# Designing a minibinder for protocatechuate 3,4-dioxygenase

The target is the alpha subunit of bacterial protocatechuate 3,4-dioxygenase.

Target sequence: MVMILTPAQTCGPLFGFAMTPPGITQTVAEDDPSAVVIEGTVLDGQGDHVGYGAFLEFWSREQACRVRTLEGRFRAVVRKPEPVTLPDGNRLAPHLSIFLFTRGLAGPLATKVYFPDEEQANGSDAILRQVPEARRSLLIAQLTDVERHLRYDIRLQGERESVFFSID

Starting binder: GKRTLSVDENDFSGYSSDVTVELDTDSDDPDENYRKFKFENGSLATASYEDGVFYVRVLFPSGVFVFITIEDDEVRTRVQH

Backbone model:
Amino acid sequence: MVMILTPAQTCGPLFGFAMTPPGITQTVAEDDPSAVVIEGTVLDGQGDHVGYGAFLEFWSREQACRVRTLEGRFRAVVRKPEPVTLPDGNRLAPHLSIFLFTRGLAGPLATKVYFPDEEQANGSDAILRQVPEARRSLLIAQLTDVERHLRYDIRLQGERESVFFSID
Amino acid sequence: GKRTLSVDENDFSGYSSDVTVELDTDSDDPDENYRKFKFENGSLATASYEDGVFYVRVLFPSGVFVFITIEDDEVRTRVQH
């Protein structure tokens, strides 16, 4: 596919000027002080890794990071996003939207990852407050013994199934 | 091949975008099958080809995600608000 922009694609004078050249996949260099590594495994309902062709995208307002799984494992180098204030005044803690694409699914699965060092912001986050209280911690990455490295597993089934959000 | 996809955010937040992405579907190189774009209006998009499926994802400034897939000449659009 060739990316072609038309006048109907614009909503203001700034449209198009920030167009990123094709082929750029890196969000942030790992040695950047703002970089956070998120590692985890995509697991089925028996705790086994998914064995084939999966990829994930990690999104915030200013970044998209695509990674493939290897034996279900993934490693994403991301910039921790800024908190967001929605137009209605509700606040969102720093988080990334995660989309999982794998064979056998009709469409992507959507989840989110929140940061463990944002306890107060997570507690007042408008999205997390809509999640049943007992399941909110499933959306928060775990600290590791390595600075700026976090653990976040994605479980497709089972009692500790990850929290997934609907996509119409 | 070449695809032009139209994503009309007017149904979601007042923006409209056409996306045409050329991917080398004969390449084994993952970077030739993935593109990232940032639009003037602040939208961010990715496009990819995997196992016979074209994927386009757009994040609009409103926070709305639009997912477009093309498989076997069928175009499907899904939205997360």

Every structure and effect described here comes from computational prediction, with no laboratory measurement behind it.

## Binder strands 2 and 3

The first mutant is Glu22Lys, in binder strand 2, where the glutamate rests against target Val2. The predicted effect is neutral, so the starting binder remains the working design. The binder shifts and the lysine only grazes target Ile4, suggesting that charge matters little here.

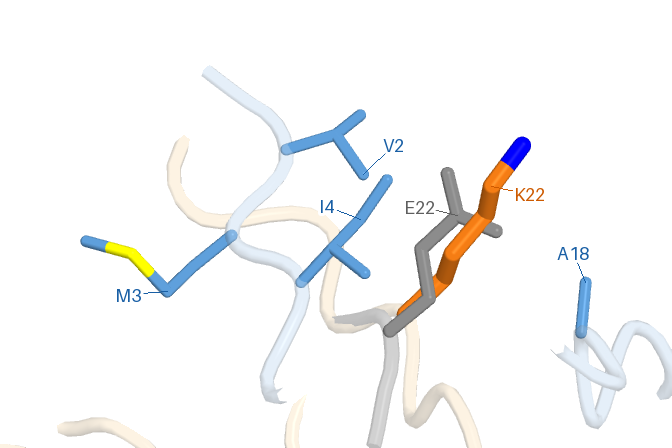
Glu22Lys near target Val2, Met3 and Ile4, with the old side chain overlaid in gray, the new one in orange and target residues in blue. Each close-up shows one of several predicted models, with close polar atoms joined by dashes; only those that persist from model to model count as bonds in the text.

Glu22Val+Lys36Leu also replaces a strand 3 lysine that lies against target Ala64 and hydrogen-bonds to its backbone. The predicted effect is strongly positive, and this becomes the working design. In the shifted pose, Val22 has no stable partner and Leu36 just brushes Ala64. These contacts do not explain the gain, and neither swap can be credited alone.

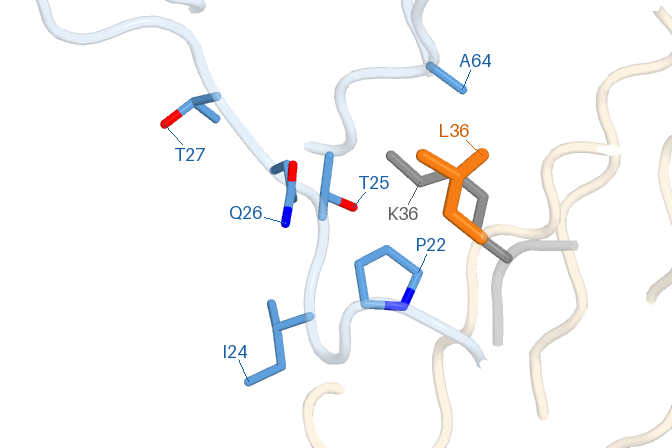
Lys36Leu with target Pro22, Ile24, Thr25 and Ala64.

In Tyr34Ser+His81Phe, the strand 3 tyrosine starts out against target Thr25 and Arg66, while the terminal histidine has no lasting contact. The predicted effect is strongly negative. Ser34 keeps only Arg66, and the binder moves, breaking the salt bridge from its Asp31 to target Arg68. Losing the ring is a plausible cause, but Phe81 may contribute.

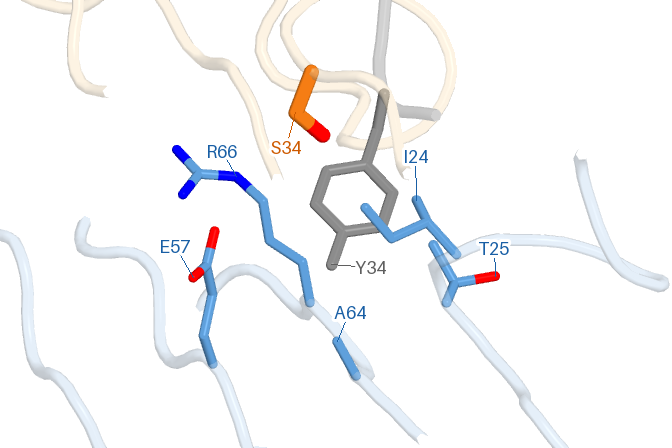
Tyr34Ser with target Ile24, Thr25 and Arg66.

## The patch around target Arg66 and Glu57

Asp31Gly replaces a binder loop residue that forms salt bridges with target Arg66 and Arg68. Here the predicted effect is negative. Glycine holds neither arginine, and a separate bridge from binder Asp51 to target Arg103 also disappears. The carboxylate probably helps anchor the loop to this basic patch.

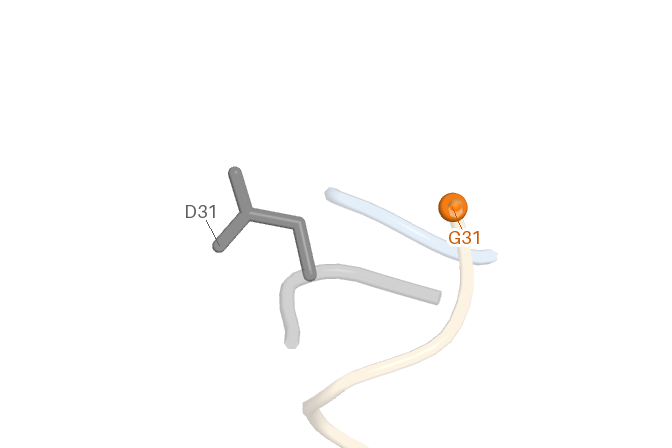
Asp31Gly, old binder overlaid, with no target residue close enough to draw.

Next door, Pro30Asp changes a proline that lightly touches the same two arginines. The swap has a negative predicted effect. The pose shifts, and Asp30 engages neither arginine despite its complementary charge. Proline's rigidity may be what keeps this loop in position.

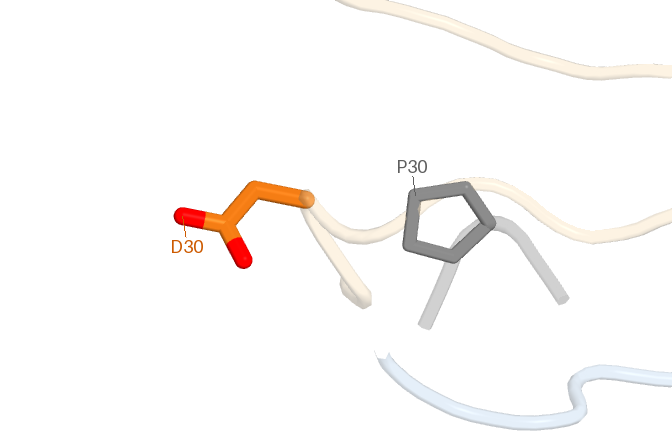
Pro30Asp, old binder overlaid, with no target residue within drawing range.

Tyr34Met+Thr46Asn replaces the tyrosine on target Thr25 and Arg66, along with a strand 4 threonine that hydrogen-bonds to target Glu57 and sits against Trp59. The predicted effect is severely negative. No reliable pose emerges, so the new contacts are unknown. Either swap could be responsible, although both mutants lacking Tyr34 fare badly.

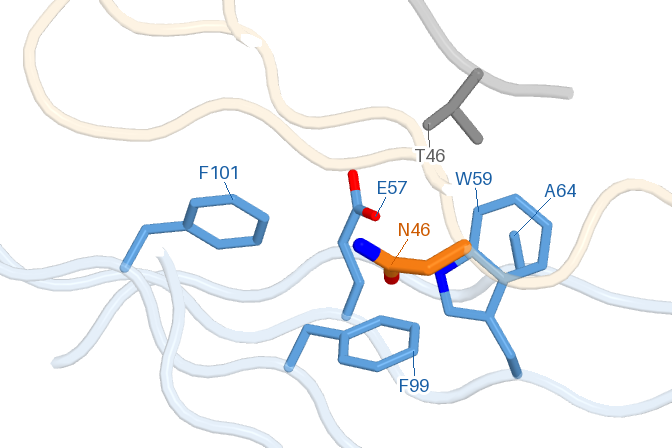
Thr46Asn, laid onto the working design's pose, near target Glu57 and Trp59.

## Binder loops and the surface around target Trp59

Ser62Met alters a binder loop residue in slight contact with target Arg61. The predicted effect is negligible, and the swap is not kept. Methionine settles against target Pro87, but this contact, presumably peripheral, adds no apparent benefit.

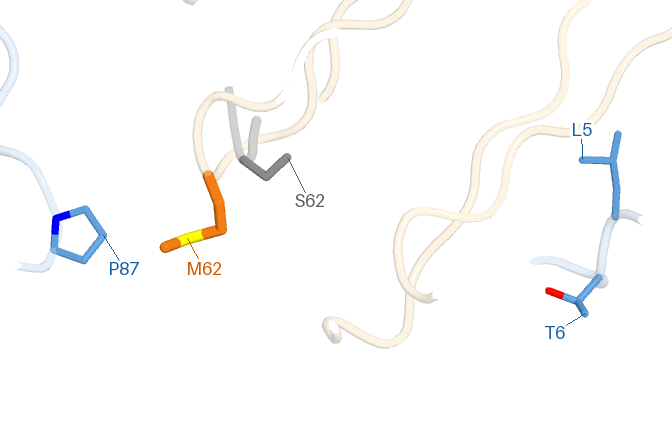
Ser62Met with target Leu5, Thr6 and Pro87.

Tyr15Asp+His81Asn changes two binder loop residues, neither with a stable target partner in the working design. Its predicted effect is strongly negative. The replacements find no partners either, though the pose shifts and binder Pro30 meets target Arg68. Direct contacts cannot account for the loss.

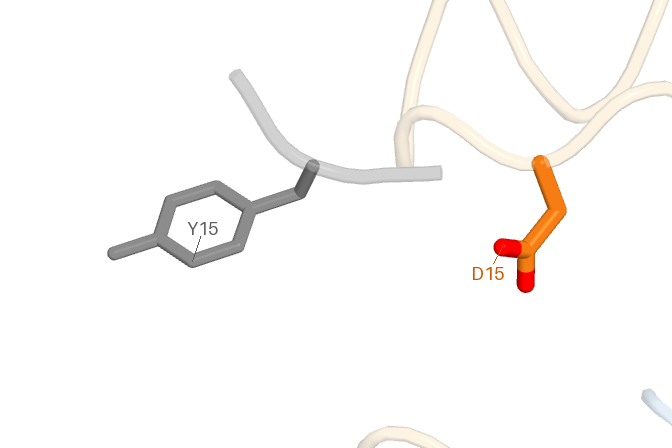
Tyr15Asp, old binder overlaid, with no target residue near enough to show.

Asp31Gln+Leu59Ile replaces the aspartate that bridges target Arg66 and Arg68, and a strand 5 leucine lying on target Trp59 and Arg61. The pair has a large negative predicted effect. Gln31 loses both bridges. Ile59 retains its partners, but the binder shifts and its Phe67 leaves target Pro108. The missing charge fits the Asp31Gly result, while isoleucine's branching could add to the cost.

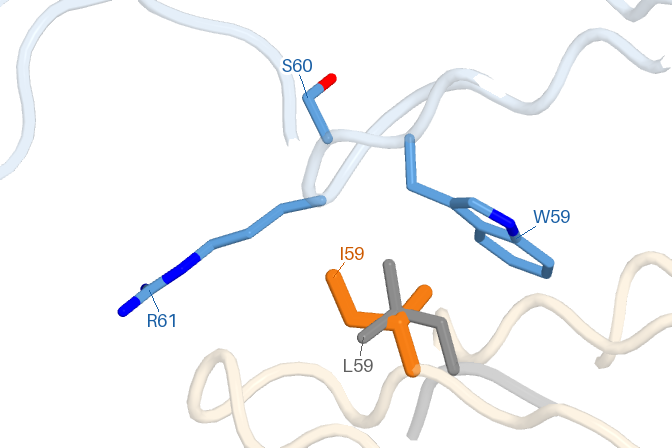
Leu59Ile with target Trp59, Ser60 and Arg61.

## The target's hydrophobic face and chain ends

Phe65Ile+Arg78Trp changes two interface residues. In binder strand 6, Phe65 contacts target Trp59, Ser97 and Phe99. In strand 7, Arg78 lies along target Ile167 and Asp168 and hydrogen-bonds to the Ile167 backbone. The predicted effect is heavily negative, and the complex has no dependable pose. Isoleucine may cover the aromatic patch poorly, but this mutant cannot separate the swaps.

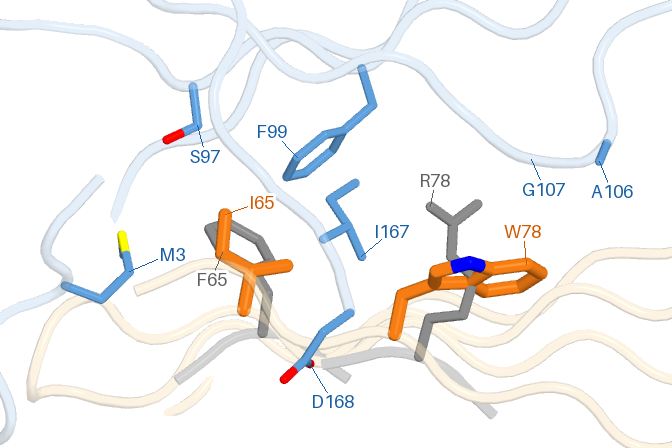
Phe65Ile+Arg78Trp, laid onto the working design's pose, near target Ser97, Phe99, Ile167 and Asp168.

Arg78Glu reverses the charge of that same arginine beside target Ile167 and Asp168. The predicted effect is negative. Glutamate loses the hydrogen bond and only skims both residues. It is shorter than arginine and is probably repelled by the target's acidic C-terminal residue.

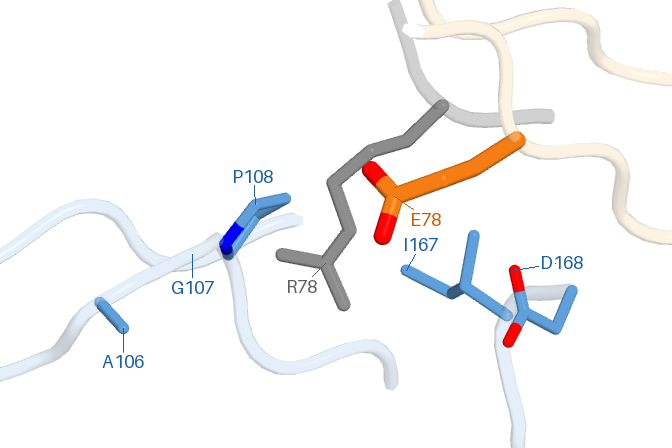
Arg78Glu with target Pro108, Ile167 and Asp168.

Ser16Lys+Asp18Glu involves a binder loop serine with no stable contact and a strand 2 aspartate that grazes target Leu14. The predicted effect is neutral, leaving the working design unchanged. Lys16 stays unengaged, while Glu18 reaches target Pro13 and binder Glu32 reaches target Pro22. These additions appear to count for little.

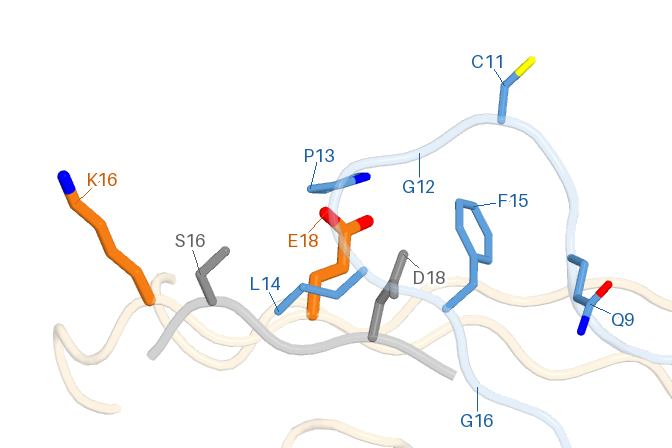
Ser16Lys+Asp18Glu with target Cys11, Pro13 and Leu14.

Tyr15Asp+Arg78Trp combines swaps at the unengaged tyrosine and at the arginine on target Ile167 and Asp168. Overall, the predicted effect is neutral, and neither is carried forward. Asp15 has no partner. Trp78 gives up the hydrogen bond but spreads across target Gly107, Pro108, Ile167 and Asp168, so broader packing may compensate. Since these swaps are tolerated together, suspicion in the earlier pairs moves toward His81Asn and Phe65Ile, without proving either responsible.

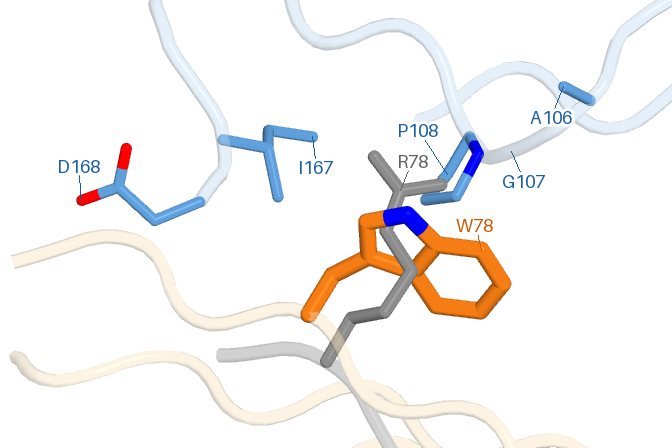
Arg78Trp with target Gly107, Pro108, Ile167 and Asp168.

## Binder strand 5 and the neighboring strands

Leu59Met replaces the leucine on target Trp59 and Arg61. This gives a negative predicted effect. Methionine keeps both partners and adds target Ser60, but the pose shifts. Together with the isoleucine mutant, this suggests that leucine's particular shape matters beyond its hydrophobicity.

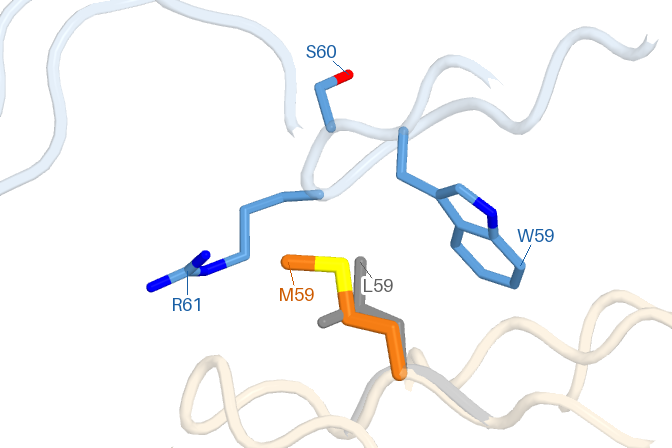
Leu59Met, old binder overlaid, with target Trp59, Ser60 and Arg61.

Phe39Tyr+Arg57Ser changes a strand 3 phenylalanine with no stable target contact, and a strand 5 arginine that forms a salt bridge with target Glu57 and lies against Trp59 and Phe101. The predicted effect is positive, making this the working design. Tyr39 has no partner, and Ser57 touches Trp59. As the pose shifts, binder Tyr55 gains contact with target Phe55, and binder Phe67 with target Phe101. A smaller residue at binder position 57 may let these rings meet, though Tyr39 could share the credit.

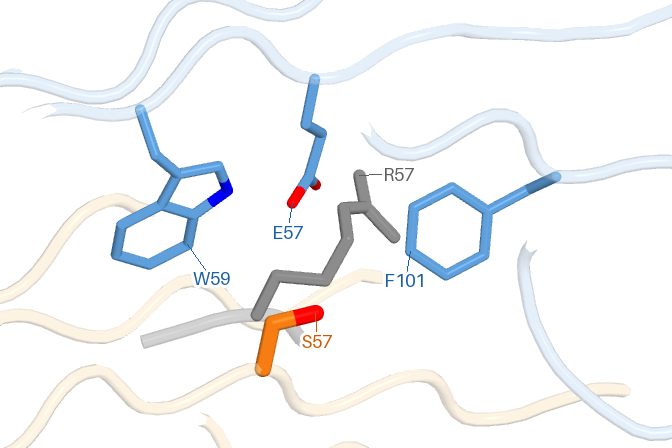
Arg57Ser with target Glu57, Trp59 and Phe101.

Phe60Asp changes a strand 5 residue that makes only glancing contact with target Arg61. For this swap the predicted effect is negative. Aspartate forms no bridge to that arginine, the pose moves, and binder Phe37 and Leu59 lose contacts with target Gly16 and Arg61, respectively. The ring may support the binder's own fold.

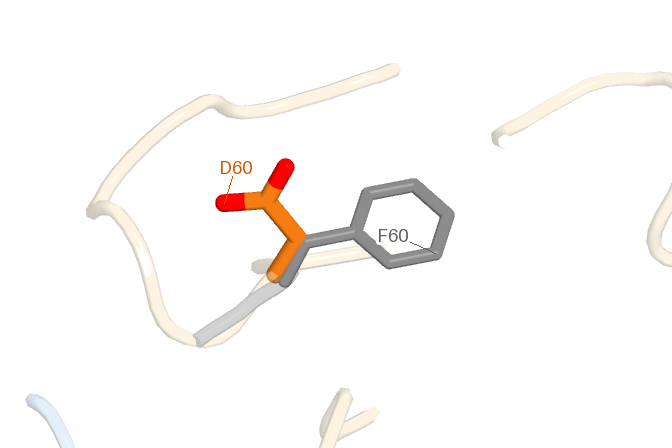
Phe60Asp, with no target residue close enough to draw.

Asp18Ser alters a strand 2 residue that now has no stable target partner. The predicted effect is positive, and the swap joins the working design. Serine has no partner either, and binder Leu59 loses touch with target Arg61, so the contacts leave the gain unexplained.

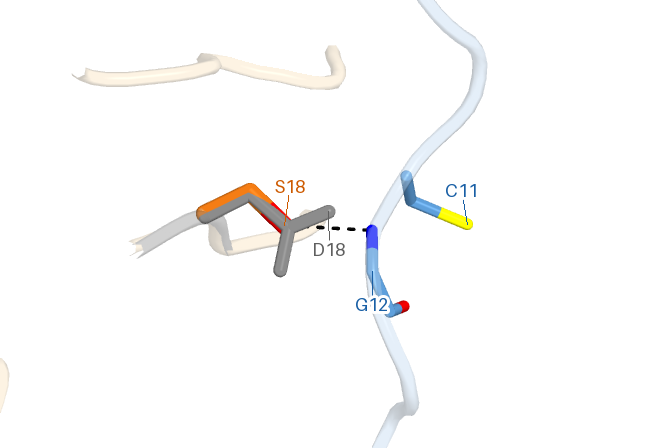
Asp18Ser, old binder overlaid, near target Cys11 and Gly12.

## What the target wants from a binder

The best design carries Asp18Ser+Glu22Val+Lys36Leu+Phe39Tyr+Arg57Ser. Its interface is modelled with confidence, and its predicted binding is far better than the starting binder's.

Final binder: GKRTLSVDENDFSGYSSSVTVVLDTDSDDPDENYRLFKYENGSLATASYEDGVFYVSVLFPSGVFVFITIEDDEVRTRVQH

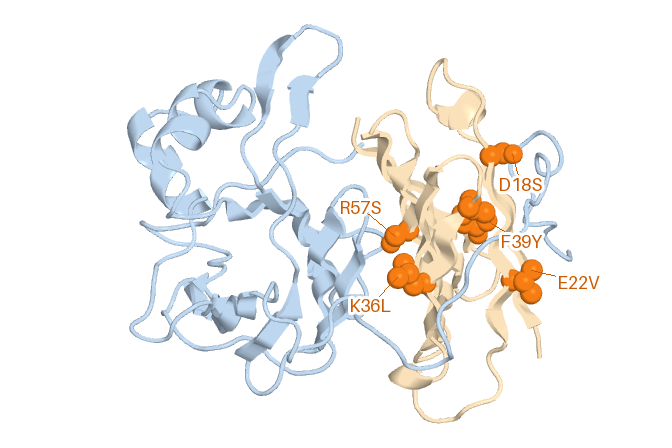
The final complex, with the target pale blue, the binder pale orange and the changed side chains as orange spheres.

The predictions favor hydrophobic coverage of the target's aromatic face. Binder Leu44, Leu59 and Phe65 sit on target Trp59, while binder Tyr55 and Phe67 between them cover target Phe55, Phe99 and Phe101. Small hydroxyl side chains, binder Thr46 and Ser57, hydrogen-bond to target Glu57 while also touching Trp59.

Around this face, they favor acids placed to reach the target's arginines: binder Asp31 at Arg68, Glu50 at Arg66 and Arg68, and Asp51 at Arg103. Binder Tyr34 supplies a ring against target Thr25 and Arg66. Near the target's C terminus, binder position 78 appears to suit a large side chain, arginine or possibly tryptophan. Several of these residues are never varied alone, so their support comes mainly from the modelled structure.

The predictions disfavor removing the charge at binder position 31, placing acids at 30, 60 or 78, and replacing Leu59 with methionine. Swaps of binder Tyr34, Thr46, Phe65 and His81, and isoleucine at 59, also call for caution, although each appears only in a paired mutant.